Designing a minibinder against N1R p28

A tyrosine on one helix of N1R p28, a protein from the Iridoviridae, sat amid the binding site in this study, with hydrophobic side chains and a lysine nearby. Every structure and binding effect described here was predicted by computer, not measured.

Target sequence: MAFIFEYETPEIDLDFILSRTEDEDHVLSQSELMEMIFEAHNYEVHFMGSCSKSKNIALTPSWMKWLECESKTRILNLLKSENIPYRQIKFKDPEFVEYPDLVKENMSQNAINKKQWIVMKFLDFKEMVLCLKTRRAKQVRRYYLALYDLYRLYDEYVRKTNERLGKDENMDLINEIKNDVETLKAMM

Starting minibinder, 63 residues: MKVKVSEEEYEKLESYFKEKFGASDEILNEIRFMYQFFKSKGVTLEKFAKFYSAFLKFALKKQ

Modelled complex:
Amino acid sequence: MAFIFEYETPEIDLDFILSRTEDEDHVLSQSELMEMIFEAHNYEVHFMGSCSKSKNIALTPSWMKWLECESKTRILNLLKSENIPYRQIKFKDPEFVEYPDLVKENMSQNAINKKQWIVMKFLDFKEMVLCLKTRRAKQVRRYYLALYDLYRLYDEYVRKTNERLGKDENMDLINEIKNDVETLKAMM
Amino acid sequence: MKVKVSEEEYEKLESYFKEKFGASDEILNEIRFMYQFFKSKGVTLEKFAKFYSAFLKFALKKQ
Repeated sequence: MAFIFEYETPEIDLDFILSRTEDEDHVLSQSELMEMIFEAHNYEVHFMGSCSKSKNIALTPSWMKWLECESKTRILNLLKSENIPYRQIKFKDPEFVEYPDLVKENMSQNAINKKQWIVMKFLDFKEMVLCLKTRRAKQVRRYYLALYDLYRLYDEYVRKTNERLGKDENMDLINEIKNDVETLKAMM
Repeated sequence: MKVKVSEEEYEKLESYFKEKFGASDEILNEIRFMYQFFKSKGVTLEKFAKFYSAFLKFALKKQ
């Protein structure tokens, strides 16, 4: 399983965006701005969702090691304190066949029969990751925050860039409303 | 992450991204998570869909 969060996502603020775009003679689209910012940092774009093909995930030892939280007790305490839904399954449970990677080659049958594994919906798993305080969980959180920061800052980037280029701010607002309407119509 | 997203909202997003991008189940799981996060910040469904469409164009280009 390959994880894309092995590198540090940069902090993105308005000054960073404006400095990277100061030589452009036009307002970049959201897609163009994303490409410029993320490609400039050798950023491999992978989704955390690409780590699972189902709506449920089992907390394997590999996941716990990657998250830098190998204590099942600490994970259970976090899940309980944050009211994050989970369940535990055993080898004999019918659902167990859906998670073939849980049993390691060297486990004894007694160990297999006694062990319980945490299973959760993938959305709840992602919520758990965002609540963890490990370095790896912080890297995952920074990636999602960077995407939100680009969303949040785009309108101000457009406004400031139009001021620099001497363009009509009202036309940009009209185009943004037009695009929102087209997206809304496509979702109807 | 205490903001609730209705199943109707999720179904709209999934249908939109399946139809427009041929989004796989893995991508749809990510979209559900990202929208819950963006909604907790006050972002509307259509504004999220517009933004994430731009992101997917970039992300799919890299693959």

That tyrosine, Tyr144, met Glu30, Phe33, Met34 and Phe37 on the binder's second helix. The binder's third helix laid Phe51, Phe55 and Phe58 across an adjoining, largely hydrophobic surface. Each mutant was built on the working design, meaning the best one so far.

Mutant 1. Relative to the starting design, methionine in place of Phe33 with phenylalanine in place of Leu56 was predicted to bind worse. On helix 2, Met33 reached target Glu127 but lost Tyr144, while on helix 3, Phe56 did not maintain leucine's contact with target Phe47. The binder also shifted, and either substitution could have been responsible.

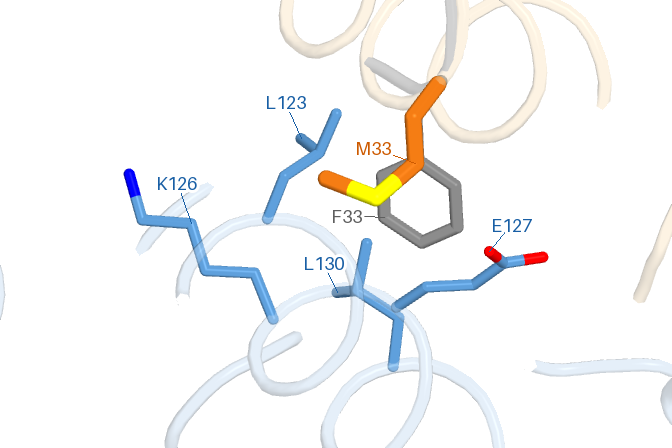
Methionine (orange) in place of Phe33 (gray) near target Leu123, Lys126, Glu127 and Leu130 (blue), with the old binder overlaid on the new pose. Throughout, dashed lines are the polar contacts of just the one model drawn; the text goes by what most predictions agree on, which may be fewer bonds.

Mutant 2. With isoleucine in place of Lys41 and aspartate in place of Lys47, the modelled interaction was strongly disfavored. On helix 3, Lys47 had touched target Tyr151 and formed a salt bridge with Asp180. Aspartate lost both, and may have been repelled by Asp180. On helix 2, position 41 exchanged target Tyr148 for Leu145 as the binder moved.

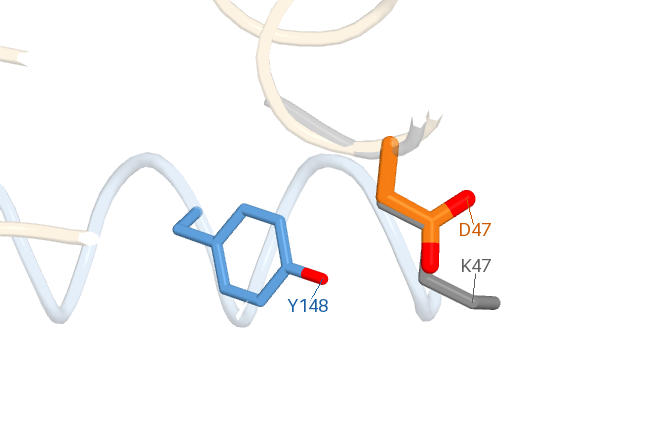
Aspartate in place of Lys47 near target Tyr148, with the old binder overlaid on the new pose.

Mutant 3. Leucine in place of Phe37 and tyrosine in place of Phe58 had a favorable computed effect on binding. Leu37, on helix 2, kept target Tyr144 but gave up Tyr148. Tyr58, on helix 3, retained target Glu35, Phe38 and Val45. Elsewhere, binder Glu30 gained a hydrogen bond to the backbone of target Met48. The substituted residues' own contacts did not explain the gain. Both substitutions were carried into the working design.

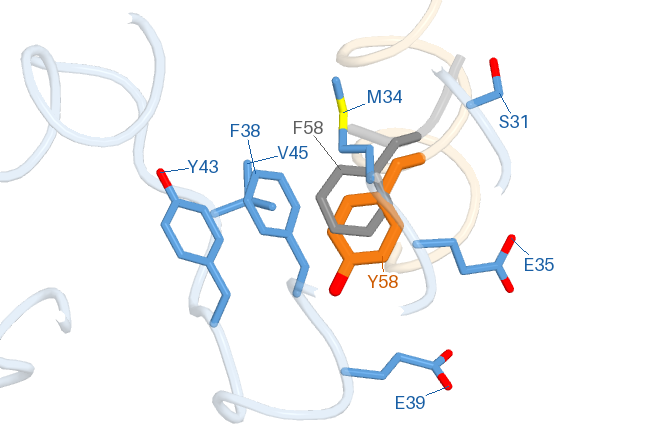
Tyrosine in place of Phe58, with target residues including Glu35, Phe38, Tyr43 and Val45.

Mutant 4. For tyrosine in place of Phe38 and arginine in place of Lys41, the predicted consequence was a large loss of binding. Both helix 2 positions kept their partners, and Tyr38 added a hydrogen bond to the backbone of target Tyr148. The cost may have been indirect: binder Lys47 lost target Tyr151 and Asp180, and binder Glu30 lost its backbone hydrogen bond.

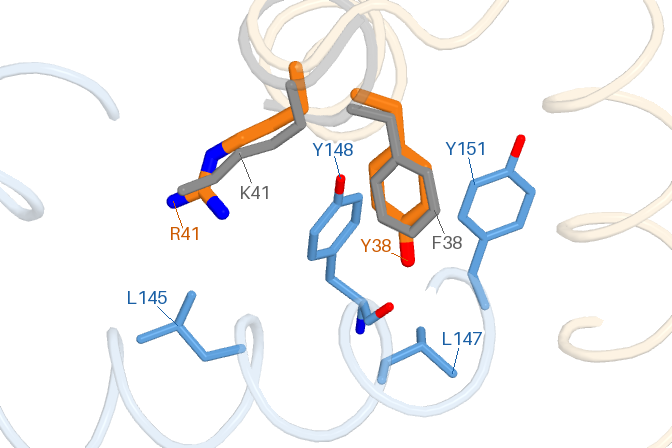
Tyrosine in place of Phe38 and arginine in place of Lys41, near target Leu145, Leu147, Tyr148 and Tyr151.

Mutant 5. Next came aspartate in place of Asn29 and leucine in place of Phe38, and the prediction was reduced binding. On helix 2, Asn29 had only grazed the target, whereas Asp29 hydrogen-bonded to its Ser50. Leu38 kept target Tyr148 but lost Tyr151, suggesting that an aromatic ring spanned those tyrosines better.

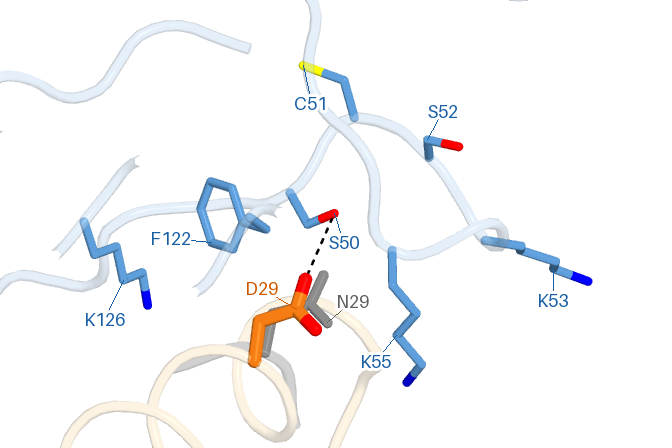
Aspartate in place of Asn29, with target residues including Ser50, Cys51 and Phe122.

Mutant 6. Carrying arginine in place of Glu30 and leucine in place of Ala59, the binder was severely impaired in predicted binding. Glu30 had formed a salt bridge with target Lys126 and a hydrogen bond with Tyr144, while Ala59, on helix 3, had touched target Val45. The mutant could not be placed reliably, so repulsion between arginine and that lysine remained an inference.

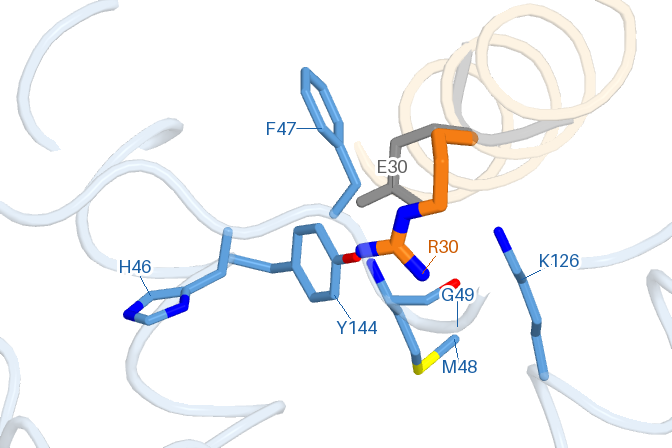
Arginine in place of Glu30, overlaid on the earlier pose near target Phe47, Lys126 and Tyr144.

Mutant 7. Relative to the working design, lysine in place of Glu26 with aspartate in place of Glu30 was expected to bind far worse. No dependable arrangement emerged. Aspartate kept the charge but, being one carbon shorter, may have missed Glu30's partners. Glu26, on the same helix, had only brushed target Ser50 and Cys51, though reversing its charge could also have mattered.

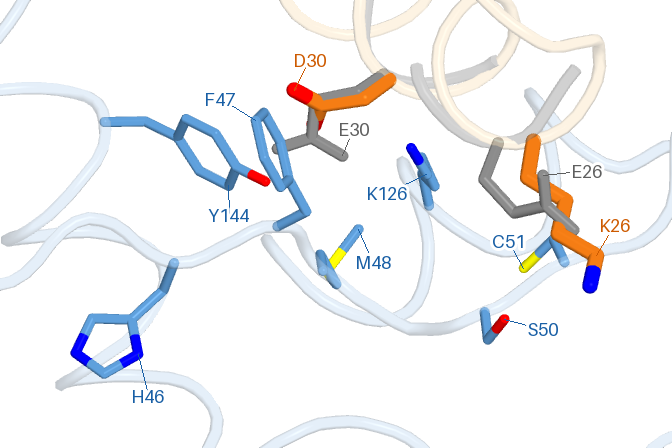
Aspartate in place of Glu30 and lysine in place of Glu26, overlaid on the earlier pose near target Ser50, Cys51, Lys126 and Tyr144.

Mutant 8. With phenylalanine in place of Met34 and aspartate in place of Leu45, the computed interaction was heavily disfavored. Binder Met34 had rested against target Tyr144 and Leu147, and Leu45, on helix 3, against target Met187. The new geometry was uncertain, but a rigid ring might have crowded the first site, and a charge probably suited the hydrophobic second site poorly.

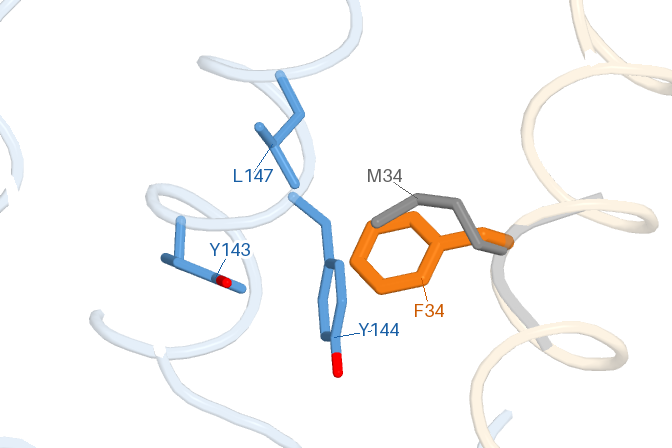
Phenylalanine in place of Met34, overlaid on the earlier pose near target Tyr143, Tyr144 and Leu147.

Mutant 9. Tyrosine in place of Phe38 and threonine in place of Phe51 had a very unfavorable predicted effect. Phe51 had nestled among target Gln30, Met34, Leu147 and Tyr151, a space threonine probably could not fill. There was no trustworthy structure to check, and Tyr38 had already appeared in one much poorer mutant, so the blame could not be assigned.

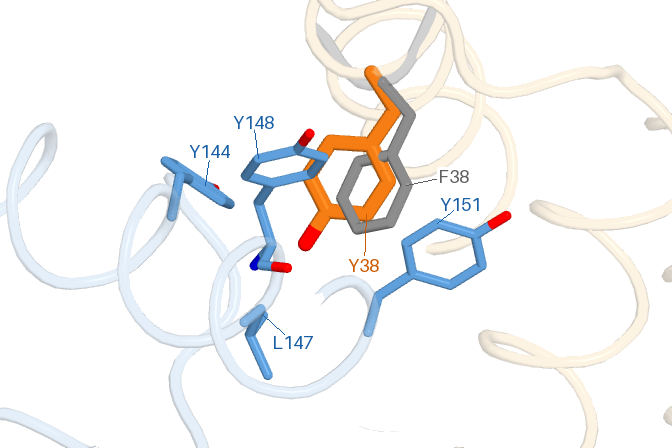
Tyrosine in place of Phe38, overlaid on the earlier pose near target Tyr144, Leu147, Tyr148 and Tyr151.

Mutant 10. For glutamine in place of Phe51 and phenylalanine in place of Tyr58, the modelled consequence was a large loss of binding. The binder's placement was again unresolved. Phenylalanine at 58 had contacted the same target residues as tyrosine in the starting design, so suspicion fell mainly on putting polar glutamine into Phe51's largely hydrophobic surroundings.

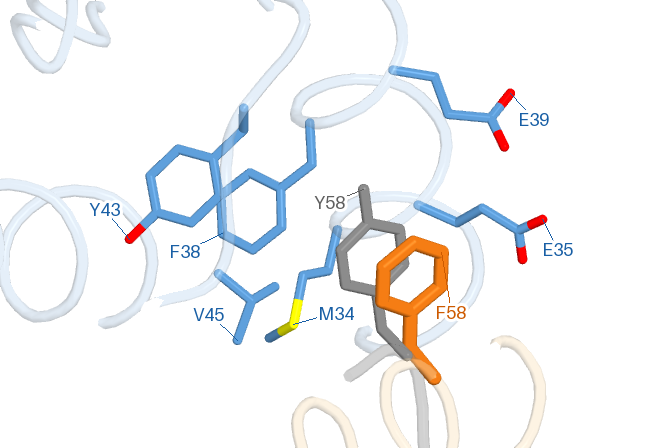
Phenylalanine in place of Tyr58, overlaid on the earlier pose near target Glu35, Phe38, Tyr43 and Val45.

Mutant 11. Then came leucine in place of Asn29 and lysine in place of Gln36, and the prediction was enhanced binding. Both original helix 2 residues had only skimmed the target. Leu29 now lay against target Phe122, and Lys36 formed a salt bridge with target Glu127. Together these apparently outweighed losing binder Lys47's salt bridge and binder Glu30's bond to the target backbone. Both substitutions joined the working design.

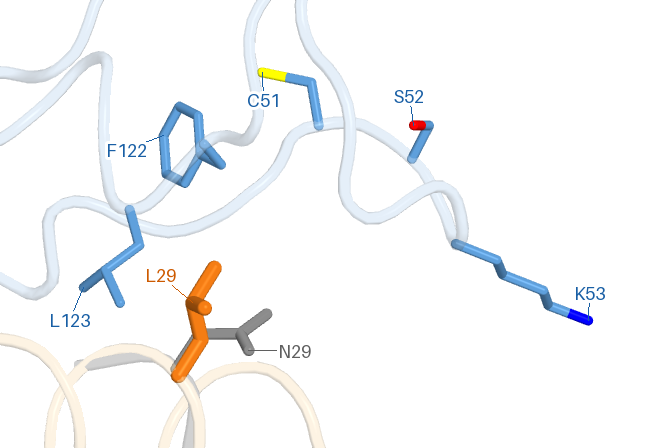
Leucine in place of Asn29, with target residues including Phe122 and Leu123.

Mutant 12. Carrying serine in place of Met34 and lysine in place of Glu46, the binder was impaired in computed binding. Small, polar serine lost target Leu147 and scarcely reached Tyr144. On helix 3, position 46 moved from target Leu184 to Asp180. Binder Phe55 and Leu56 also lost target Phe47, so looser packing was a plausible cause.

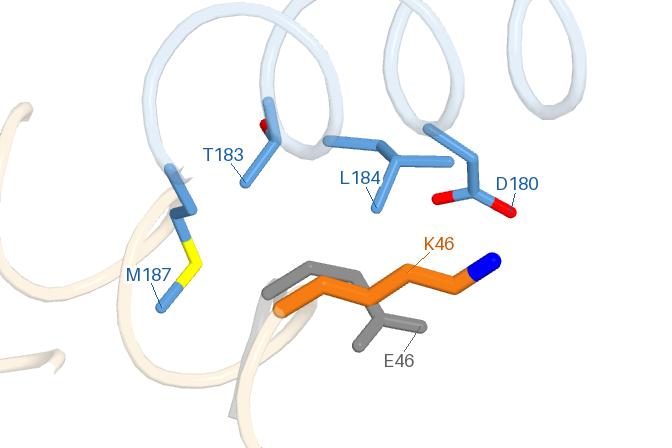
Lysine in place of Glu46 near target Asp180, Thr183, Leu184 and Met187.

Mutant 13. Relative to the working design, phenylalanine in place of Leu37 with lysine in place of Glu46 was predicted to bind about the same. The restored ring kept target Tyr144 and Leu145 and added Leu130, while Lys46 retained only a faint contact with target Leu184. The effects may have cancelled or both been small, and neither substitution was kept.

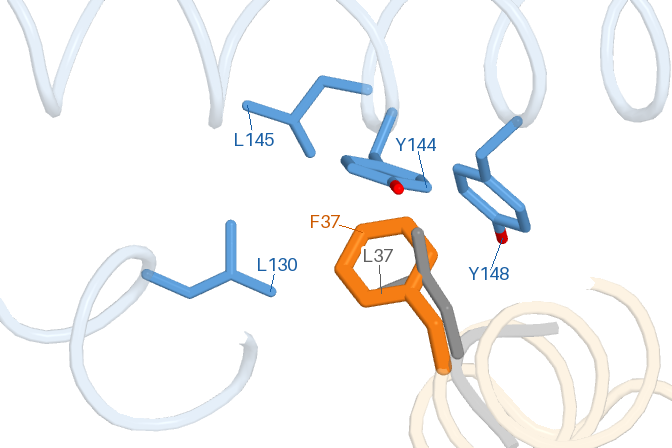
Phenylalanine in place of Leu37 near target Leu130, Tyr144, Leu145 and Tyr148.

Mutant 14. With leucine in place of Met1 and serine in place of Met34, the modelled interaction was essentially unaffected. At the binder's N-terminus, leucine touched target Glu127 as methionine had. Ser34 again shed most of its packing, so that loss alone seemed insufficient to explain mutant 12. The working design stayed as it was.

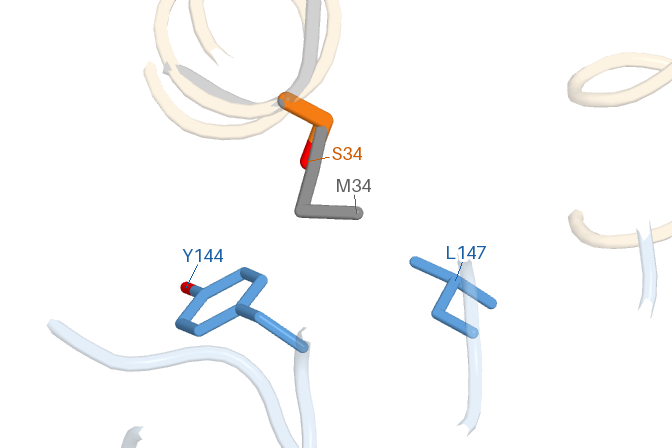
Serine in place of Met34 near target Tyr144 and Leu147.

Mutant 15. Arginine in place of Met1 and tryptophan in place of Glu30 had a strongly unfavorable computed effect. No reliable complex emerged, leaving arginine's effect on the contact with target Glu127 unknown. Bulky, uncharged tryptophan could not replace the salt bridge to target Lys126, which was one likely cause.

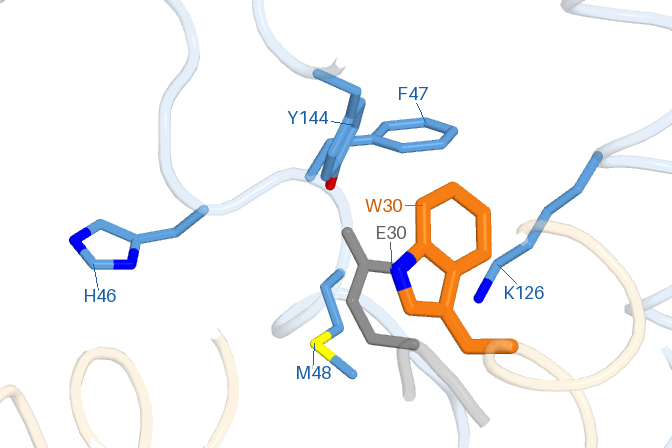
Tryptophan in place of Glu30, overlaid on the earlier pose near target Phe47, Lys126 and Tyr144.

The best design overall was mutant 11, which combined Leu29, Lys36, Leu37 and Tyr58. It was predicted to bind far better than the starting design, with a confidently modelled interface.

Final sequence: MKVKVSEEEYEKLESYFKEKFGASDEILLEIRFMYKLFKSKGVTLEKFAKFYSAFLKYALKKQ

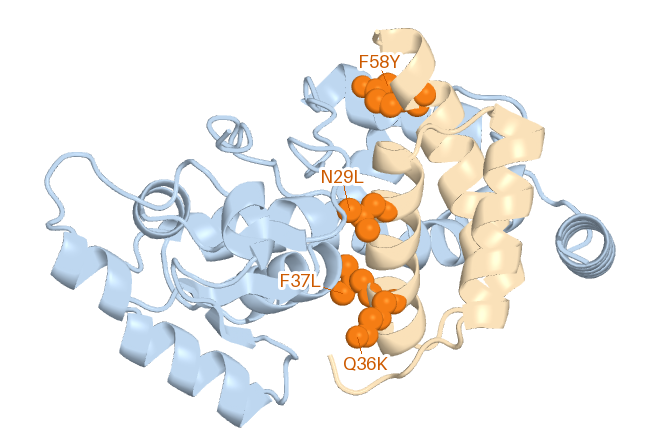
The final complex, with the target pale blue, the binder pale orange and the substituted side chains as orange spheres.

On binder helix 2, the predictions favored glutamate at 30, paired with target Lys126 and hydrogen-bonded to Tyr144. Every mutant that replaced it fared far worse, although each carried a second substitution. They also favored phenylalanine at 33 against target Tyr144 and at 38 against target Tyr148 and Tyr151. A hydrophobic residue at 29 and a positive one at 36, facing target Phe122 and Glu127, helped as a pair. Position 37 accepted leucine or phenylalanine.

On binder helix 3, the predictions favored aromatic rings at 51, 55 and 58 over the surface formed by target Met34, Phe38, Val45 and Leu147. Binder Leu45 and Leu56 extended that hydrophobic cover, and Lys47 sat beside target Asp180. Judging from these paired substitutions, the changes to avoid were replacing Glu30, putting acids at 45 or 47, making 51 polar, and using tyrosine at 38.